The site posed a mixed chemical problem. Its strands and loops placed aromatic and aliphatic side chains among acidic and basic ones, so a binder had to cover nonpolar surface while accommodating the charges nearby. The target was a protein from Natronoarchaeum philippinense annotated as a Tat (twin-arginine translocation) pathway signal sequence, and the binder was an 87-residue minibinder. All structures were models, and the effects on binding were computed estimates that have not been tested by experiment.

Target sequence: MNRRQLLGSAAAAAGSGLAGCSLIKPSGDVALKVINYRDRELPVTTTISKGDETVFSQSHTLAANSDGLSENVTEHALVDVTKGTTFDVLVSVDGDPESLGSYTVSCIGSNETQAAIFVNLFERSIRVAQNEC

Starting binder: MTLEELKERIKSLFPDVLDIEIKTSPEGLYLEVDVPDEKTAFRVIREVKRLRKNDSDANFEITEFGQKLNQETGKWFYNIDIARYEQ

In silico complex, binder last:
């Protein structure tokens, strides 16, 4: 069943089903939150790829988590991406690749918070997570 | 310090906690803490780290942190998992 709006251009139906369901999945921006839980300064590079194509890469030196919030937030790390799209997230520490995770866009269209990838640099692990709806 | 003792301490120090429960996984027991905002989440995380620095028996680590939507209320919350690590 074709549900594109082009059907409205030729429709002569009197008062019946003008609309199909919307087939356009929500799209929007995705933030990246990188959080240092360790007691030392961390040079971190986060690289996000779609298939073999790098679509985002950023490096930071994150302060030690000794007395509060040690995070970097990039509000528009991914721009205008479609819900359901999958990306690979590579996290490198001290110039060495240490974690490769997967992110599938799921929270686009939430009106209280932006979709976000969390890169959690825990003391003994690196976890890539997301807000979940 | 046990996960039960940590649970009671967090409940006492952070009255804003939405839910707190000890759960079982294949890797063992962990404490799950749900809080309403990121500021509270980081305060809980900071307390766990403070305990670990000040008490050799407080072998806790943060093993998960994220944000979730409560489907029943439509409100976002933050979720923290805390486990004891091997000595």
């Amino acid at each position: 069943m074709n549900r594109r709006q082009l059907l409205g251009s030729a429709a002569a139906a009197a008062g019946s089903g003008l609309a199909g369901c919307s087939l356009i999945k929500p799209s929007g921006d995705v933030a990246l939150k990188v959080i240092n839980y360790r007691d030392r300064e961390l040079p971190v590079t986060t690289t996000i790829s779609k298939g073999d194509e790098t679509v985002f890469s950023q490096s930071h030196t994150l302060a030690a988590n000794s007395d509060g919030l040690s995070e970097n937030v990039t509000e528009h790390a991914l721009v205008d991406v479609t819900k359901g799209t999958t990306f690979d997230v590579l996290v490198s520490v001290d110039g060495d690749p240490e974690s490769l995770g997967s992110y599938t866009v799921s929270c686009i269209g939430s009106n209280e918070t932006q979709a976000a990838i969390f890169v959690n640099l825990f003391e003994r692990s690196i976890r890539v997570a997301q807000n979940e709806c | 310090m046990t996960l039960e003792e940590l649970k009671e301490r967090i409940k006492s120090l952070f009255p804003d906690v939405l839910d707190i429960e000890i759960k079982t996984s294949p890797e063992g027991l962990y404490l799950e803490v749900d809080v309403p905002d990121e500021k509270t989440a980081f305060r809980v995380i900071r307390e766990v780290k403070r305990l670990r620095k000040n008490d050799s028996d407080a072998n806790f680590e943060i093993t998960e942190f994220g944000q979730k939507l409560n489907q029943e209320t439509g409100k976002w919350f933050y979720n923290i998992d805390i486990a004891r690590y091997e000595q």

The starting design presented its second helix and its third and fourth strands to the site. Each round made one mutation in the working design, the best found up to that point, and was judged against it.

## Round 1: Q67T

Q67T, in the binder's third strand, was predicted to bind worse. The glutamine had lain against target F118 and N131, hydrogen bonding to the latter. Threonine kept F118 and a backbone hydrogen bond with target E132 but lost N131, probably because it was too short to reach.

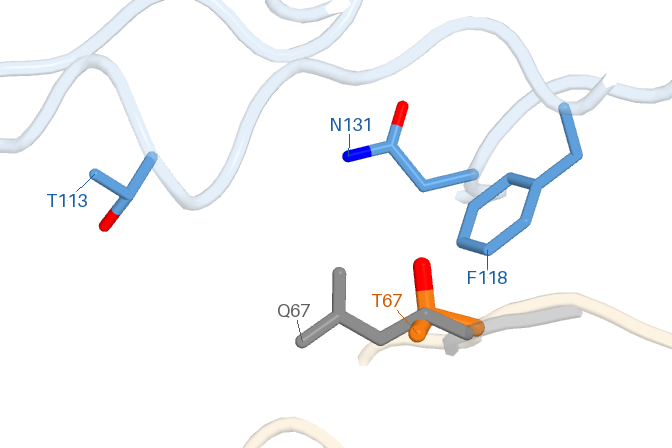
Q67T beside target T113, F118 and N131, with the old side chain gray, the new one orange and target residues blue. Only one of the repeated predictions is pictured each time, with dashes for its possible hydrogen bonds; the text counts only contacts that most of the models share.

## Round 2: E64D

Shortening a glutamate in the same strand, E64D, was computed to be strongly unfavorable. E64 had formed a salt bridge with target R127, and the variant could not be placed reliably. Since aspartate preserved the charge, the extra reach of glutamate may have mattered.

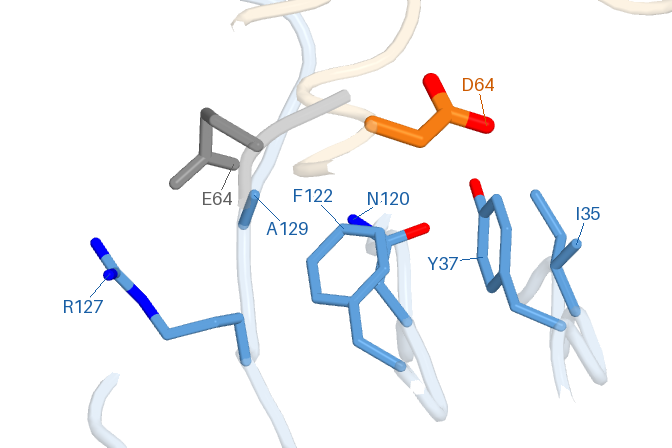
E64D, overlaid on the earlier pose, near target N120, F122 and R127.

## Round 3: Y85L

Y85L left predicted binding about the same and was not retained. Like tyrosine, leucine at this loop position rested against target R124, suggesting that the contact did not require a ring. Binder R46 lost touch with target D67 at no evident cost.

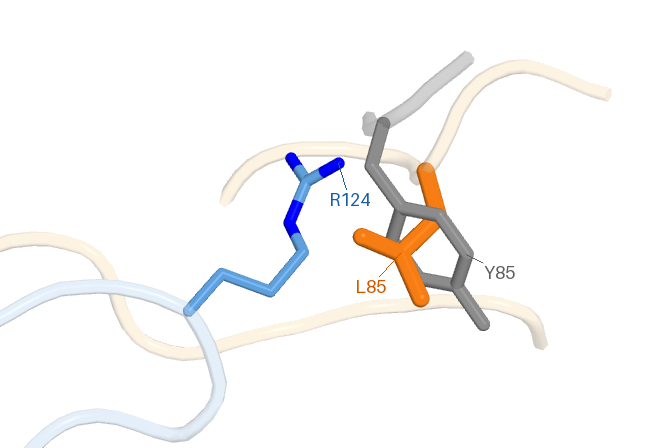
Y85L next to target R124.

## Round 4: F65L

With F65L, the design was predicted to bind much worse. From the third strand, phenylalanine had contacted target I35, Y37, F118 and F122 while its backbone hydrogen bonded to N120. The variant had no dependable binding mode, perhaps because leucine covered this largely aromatic patch less well than a flat ring.

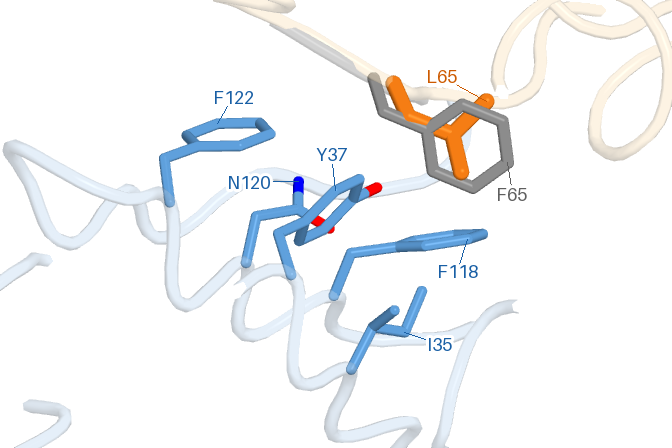
F65L among target I35, Y37, F118, N120 and F122.

## Round 5: F42M

The helix mutation F42M was computed to be unfavorable. Phenylalanine had spanned target L69 and E71, whereas methionine met only L69. The broad ring seemed better suited to covering both.

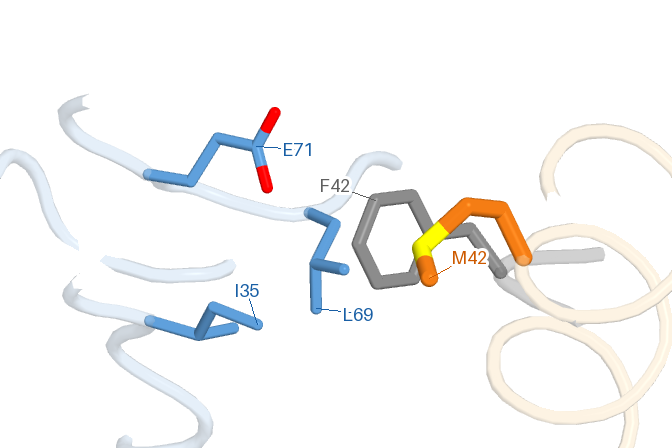
F42M facing target I35, L69 and E71.

## Round 6: E86D

E86D made essentially no difference to predicted binding and was set aside. This glutamate, in the binder's terminal loop, had only grazed target R124, and aspartate made no lasting contact. Binder F42 also lost target E71, so that loss alone was not always costly.

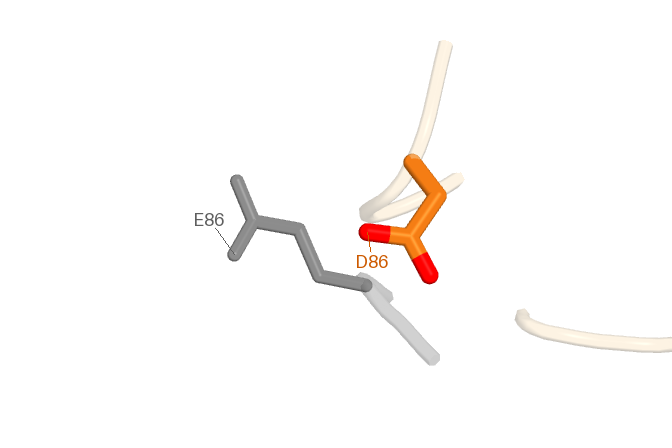
E86D, with no target residue near enough to be drawn.

## Round 7: W76F

In the fourth strand, W76F was predicted to bind worse. Tryptophan had touched target C107, T113, N131, E132 and C133. The smaller ring gave up N131 and E132, and binder F65 lost target F122, either of which could have contributed.

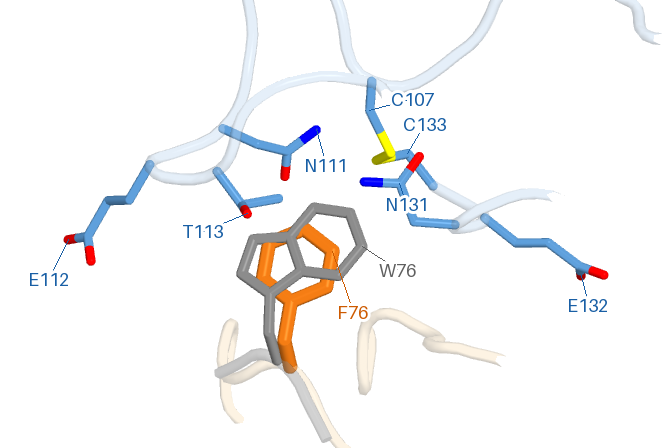
W76F near target C107, T113, N131, E132 and C133.

## Round 8: Y78M

Y78M, also in the fourth strand, was computed to be highly unfavorable. The variant's position on the target was uncertain, although tyrosine had merely brushed target K33. So marginal a contact did not explain the result; the ring may have supported the binder's own structure.

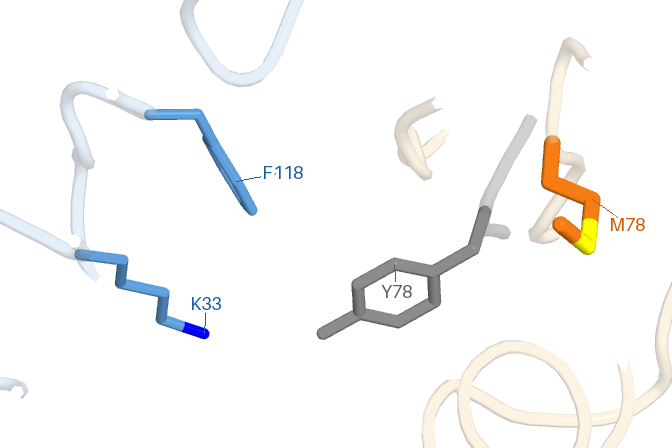
Y78M, superimposed on the earlier pose, with target K33 and F118.

## Round 9: E64F

The E64F variant was predicted to bind far worse. Phenylalanine removed the charge that had paired with target R127, and no credible complex emerged despite the nonpolar residues nearby. Together with E64D, this suggested a need for both charge and length.

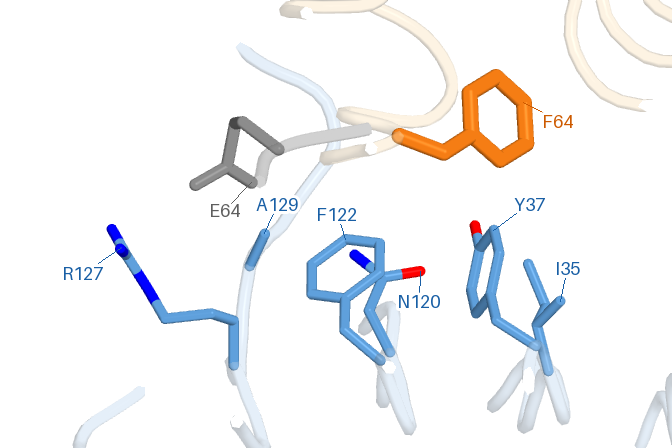
E64F, overlaid on the earlier pose, near target Y37, F122 and R127.

## Round 10: E38L

E38L, in the second helix, was computed to be very unfavorable. The glutamate had formed a salt bridge with target K33 while lying close to the like charge of target E71. Leucine could make neither interaction and left the pose unresolved, so the attraction plausibly outweighed the repulsion.

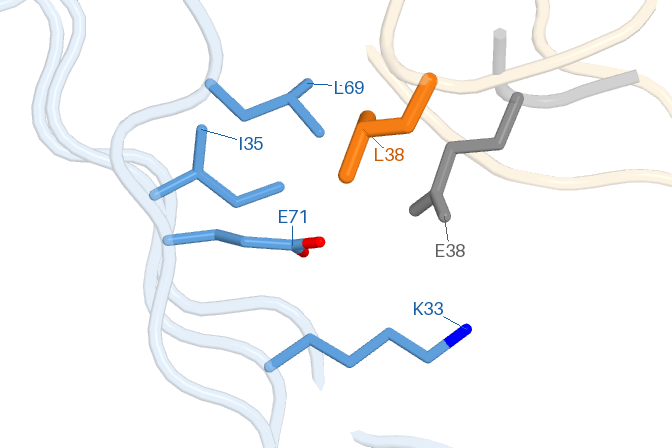
E38L near target K33, I35, L69 and E71.

## Round 11: G66Y

G66Y was predicted to bind better and became the working design. Glycine, in the third strand, had made no persistent target contact, whereas tyrosine lay across target F118, A129, Q130 and E132. Binder Y78 also came against F118, although binder Q67 lost its hydrogen bond to target N131. The ring probably helped by covering unused surface, and tyrosine also generally suits a strand better than glycine.

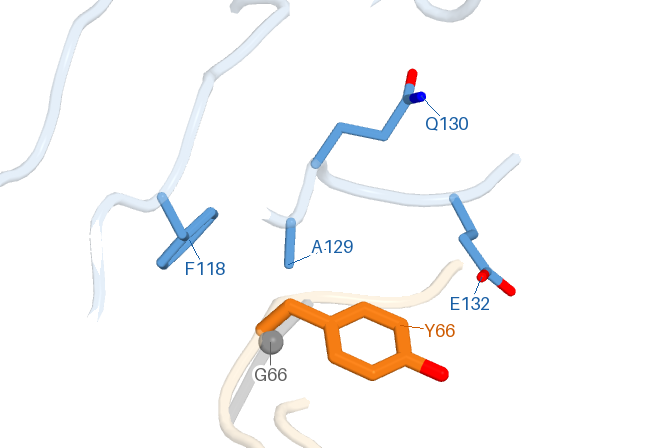
G66Y alongside target F118, A129, Q130 and E132.

## Round 12: Y78W

Enlarging the ring with Y78W was computed to be unfavorable. Tyrosine now touched target F118, but tryptophan found no stable partner, and contacts from binder R46 to target G68 and binder W76 to target C107 disappeared. As methionine had also fared poorly, the position seemed to depend on tyrosine's particular shape.

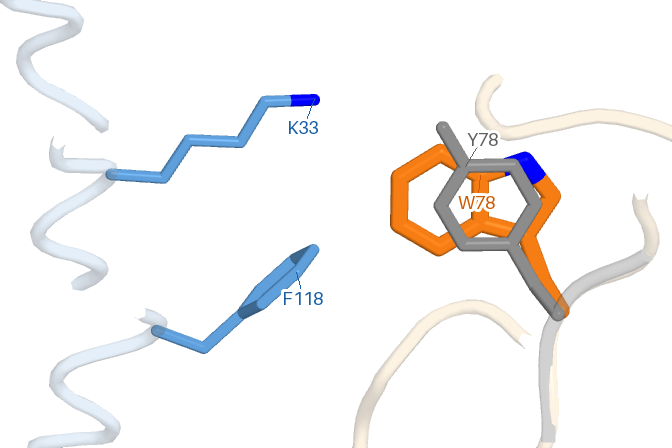
Y78W with target K33 and F118.

## Round 13: W76Y

The design carrying W76Y was predicted to bind much worse. Tyrosine retained only target T113, losing C107, N131, E132 and C133, while binder R46 parted from target G68. Like phenylalanine, it appeared to fit these loops less well than tryptophan.

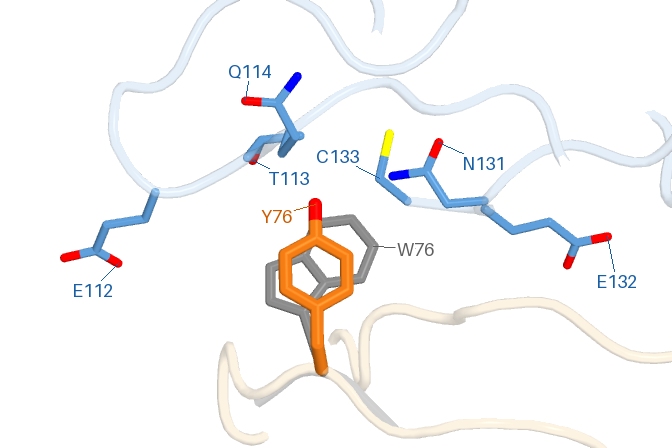
W76Y near target T113, N131, E132 and C133, with the old binder laid onto the new pose.

## Round 14: F65W

F65W was computed to be strongly unfavorable. In the working design, phenylalanine sat against target I35 and F118, with its backbone bonded to N120. Tryptophan yielded no trustworthy pose, possibly because its larger ring crowded the patch.

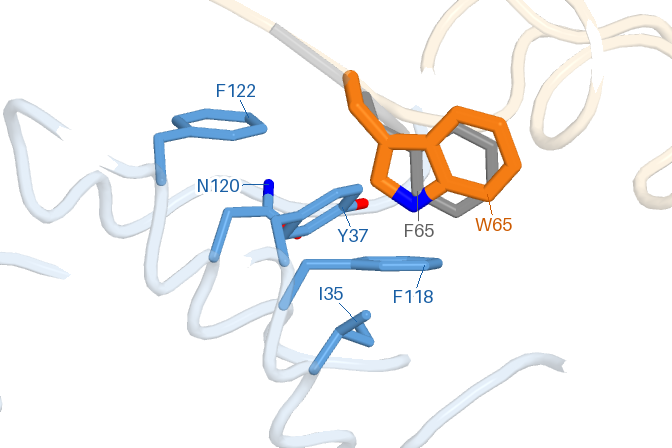
F65W amid target I35, Y37, F118, N120 and F122.

## Round 15: F42L

For F42L, the prediction was far worse binding. Leucine kept target L69 but lost E71, and binder R46 and W76 lost target G68 and C107, respectively. Methionine had also fallen short here, suggesting that the ring helped seat the helix in a way that aliphatic side chains did not.

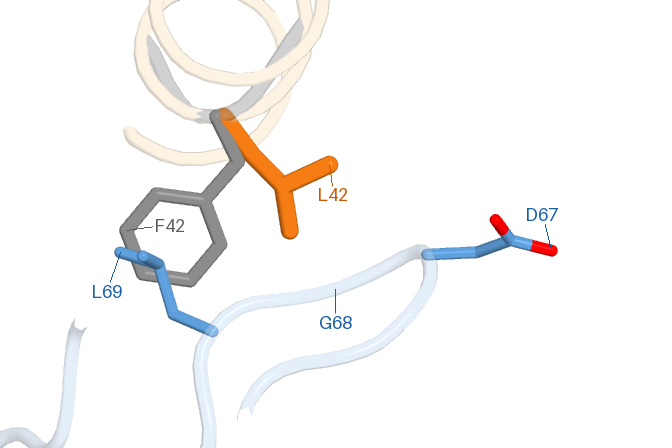
F42L near target D67, G68 and L69, with the old binder laid onto the new pose.

## Round 16: F65L

Repeated with Y66 present, F65L was again predicted to bind worse, though by a smaller margin. Leucine preserved the backbone hydrogen bond to target N120 but lost I35 and F118. Binder F42 picked up I35, yet binder Y66 lost target F118 and A129, and binder R46 lost target G68. The phenyl ring thus seemed to help position its neighbor as well.

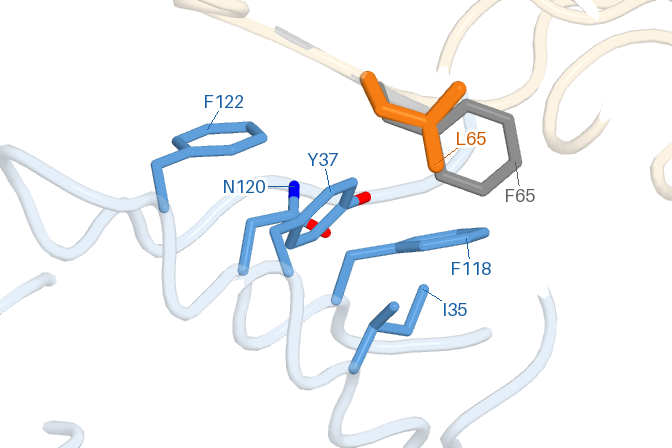
F65L in the Y66 background, among target I35, Y37, F118, N120 and F122.

## Round 17: W76M

W76M was computed to be favorable and joined G66Y in the working design. Methionine kept target T113 and C133, gave up C107, N131 and E132, and added E112. Binder Q67 now hydrogen bonded to target T113 and N131, and binder E61 drew against target R124. A flexible chain may have fitted these loops better than any ring tried, leaving room for Q67.

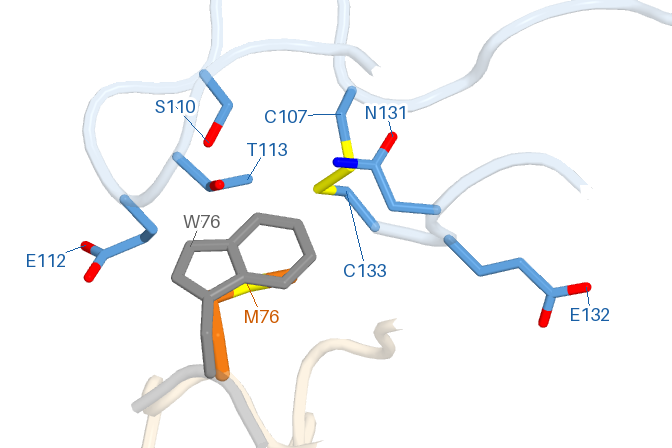
W76M near target C107, E112, T113, N131 and C133.

## Round 18: K53R

Predicted binding was practically unchanged by K53R, and lysine was kept. From the second helix, both residues formed a salt bridge with target D67 and a hydrogen bond to the backbone of target S66. Either long, positively charged side chain apparently served.

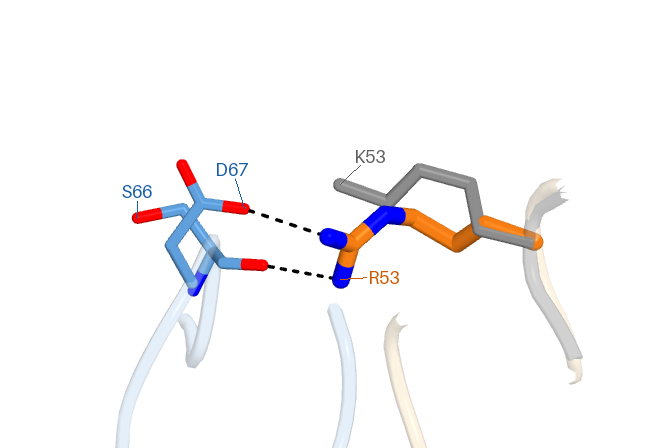
K53R beside target S66 and D67.

## Round 19: F65Y

Adding a hydroxyl through F65Y was computed to be highly unfavorable. Tyrosine retained the contacts with target I35, F118 and N120, but binder Y66 lost target F118 and binder M76 lost target E112. These changes did not fully explain so large a penalty; the hydroxyl may have been poorly accommodated in a patch that also disfavored leucine and tryptophan.

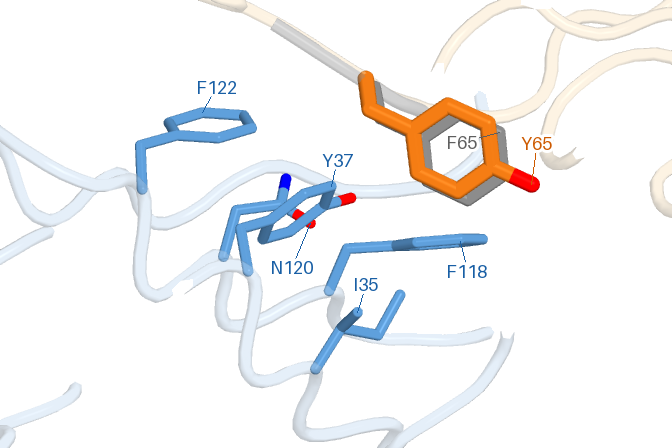
F65Y among target I35, Y37, F118, N120 and F122.

## The resulting design

The best design carried G66Y and W76M. It was predicted to bind far better than the starting design, and its interface was modeled with confidence.

Final binder: MTLEELKERIKSLFPDVLDIEIKTSPEGLYLEVDVPDEKTAFRVIREVKRLRKNDSDANFEITEFYQKLNQETGKMFYNIDIARYEQ

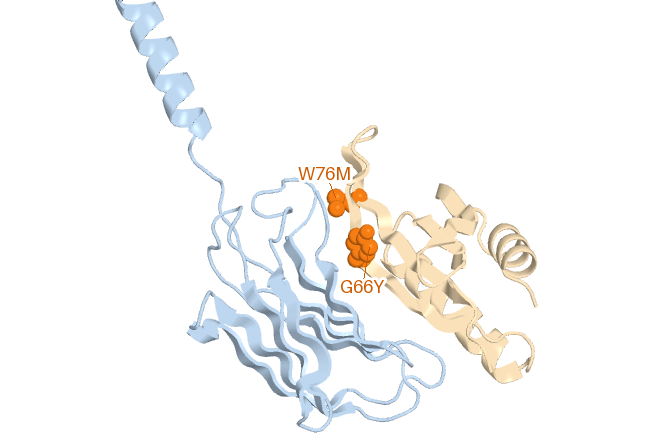
The final complex, with the target pale blue, the binder pale orange and the side chains that differ from the start as orange spheres.

The predictions favored an aromatic cluster around target F118, with phenylalanine at binder position 65, which also met target I35, and tyrosines at 66 and 78. They also preferred phenylalanine at 42 over target L69 and E71. Near target T113, N131 and C133, they favored a hydrogen-bonding glutamine at binder 67 and a flexible methionine at 76. Among the charges, glutamates at binder 38 and 64 were preferred opposite target K33 and R127, while either lysine or arginine served at 53. Binder K49, R52 and E61 made further modeled salt bridges but were never varied.

The computed results argued against removing either of the two favored acids, shortening binder E64 or Q67, replacing F42 with an aliphatic residue, or placing phenylalanine or tyrosine at 76. Every replacement tried for binder F65 or Y78 was predicted to weaken binding, whereas positions 85 and 86 tolerated the changes made there.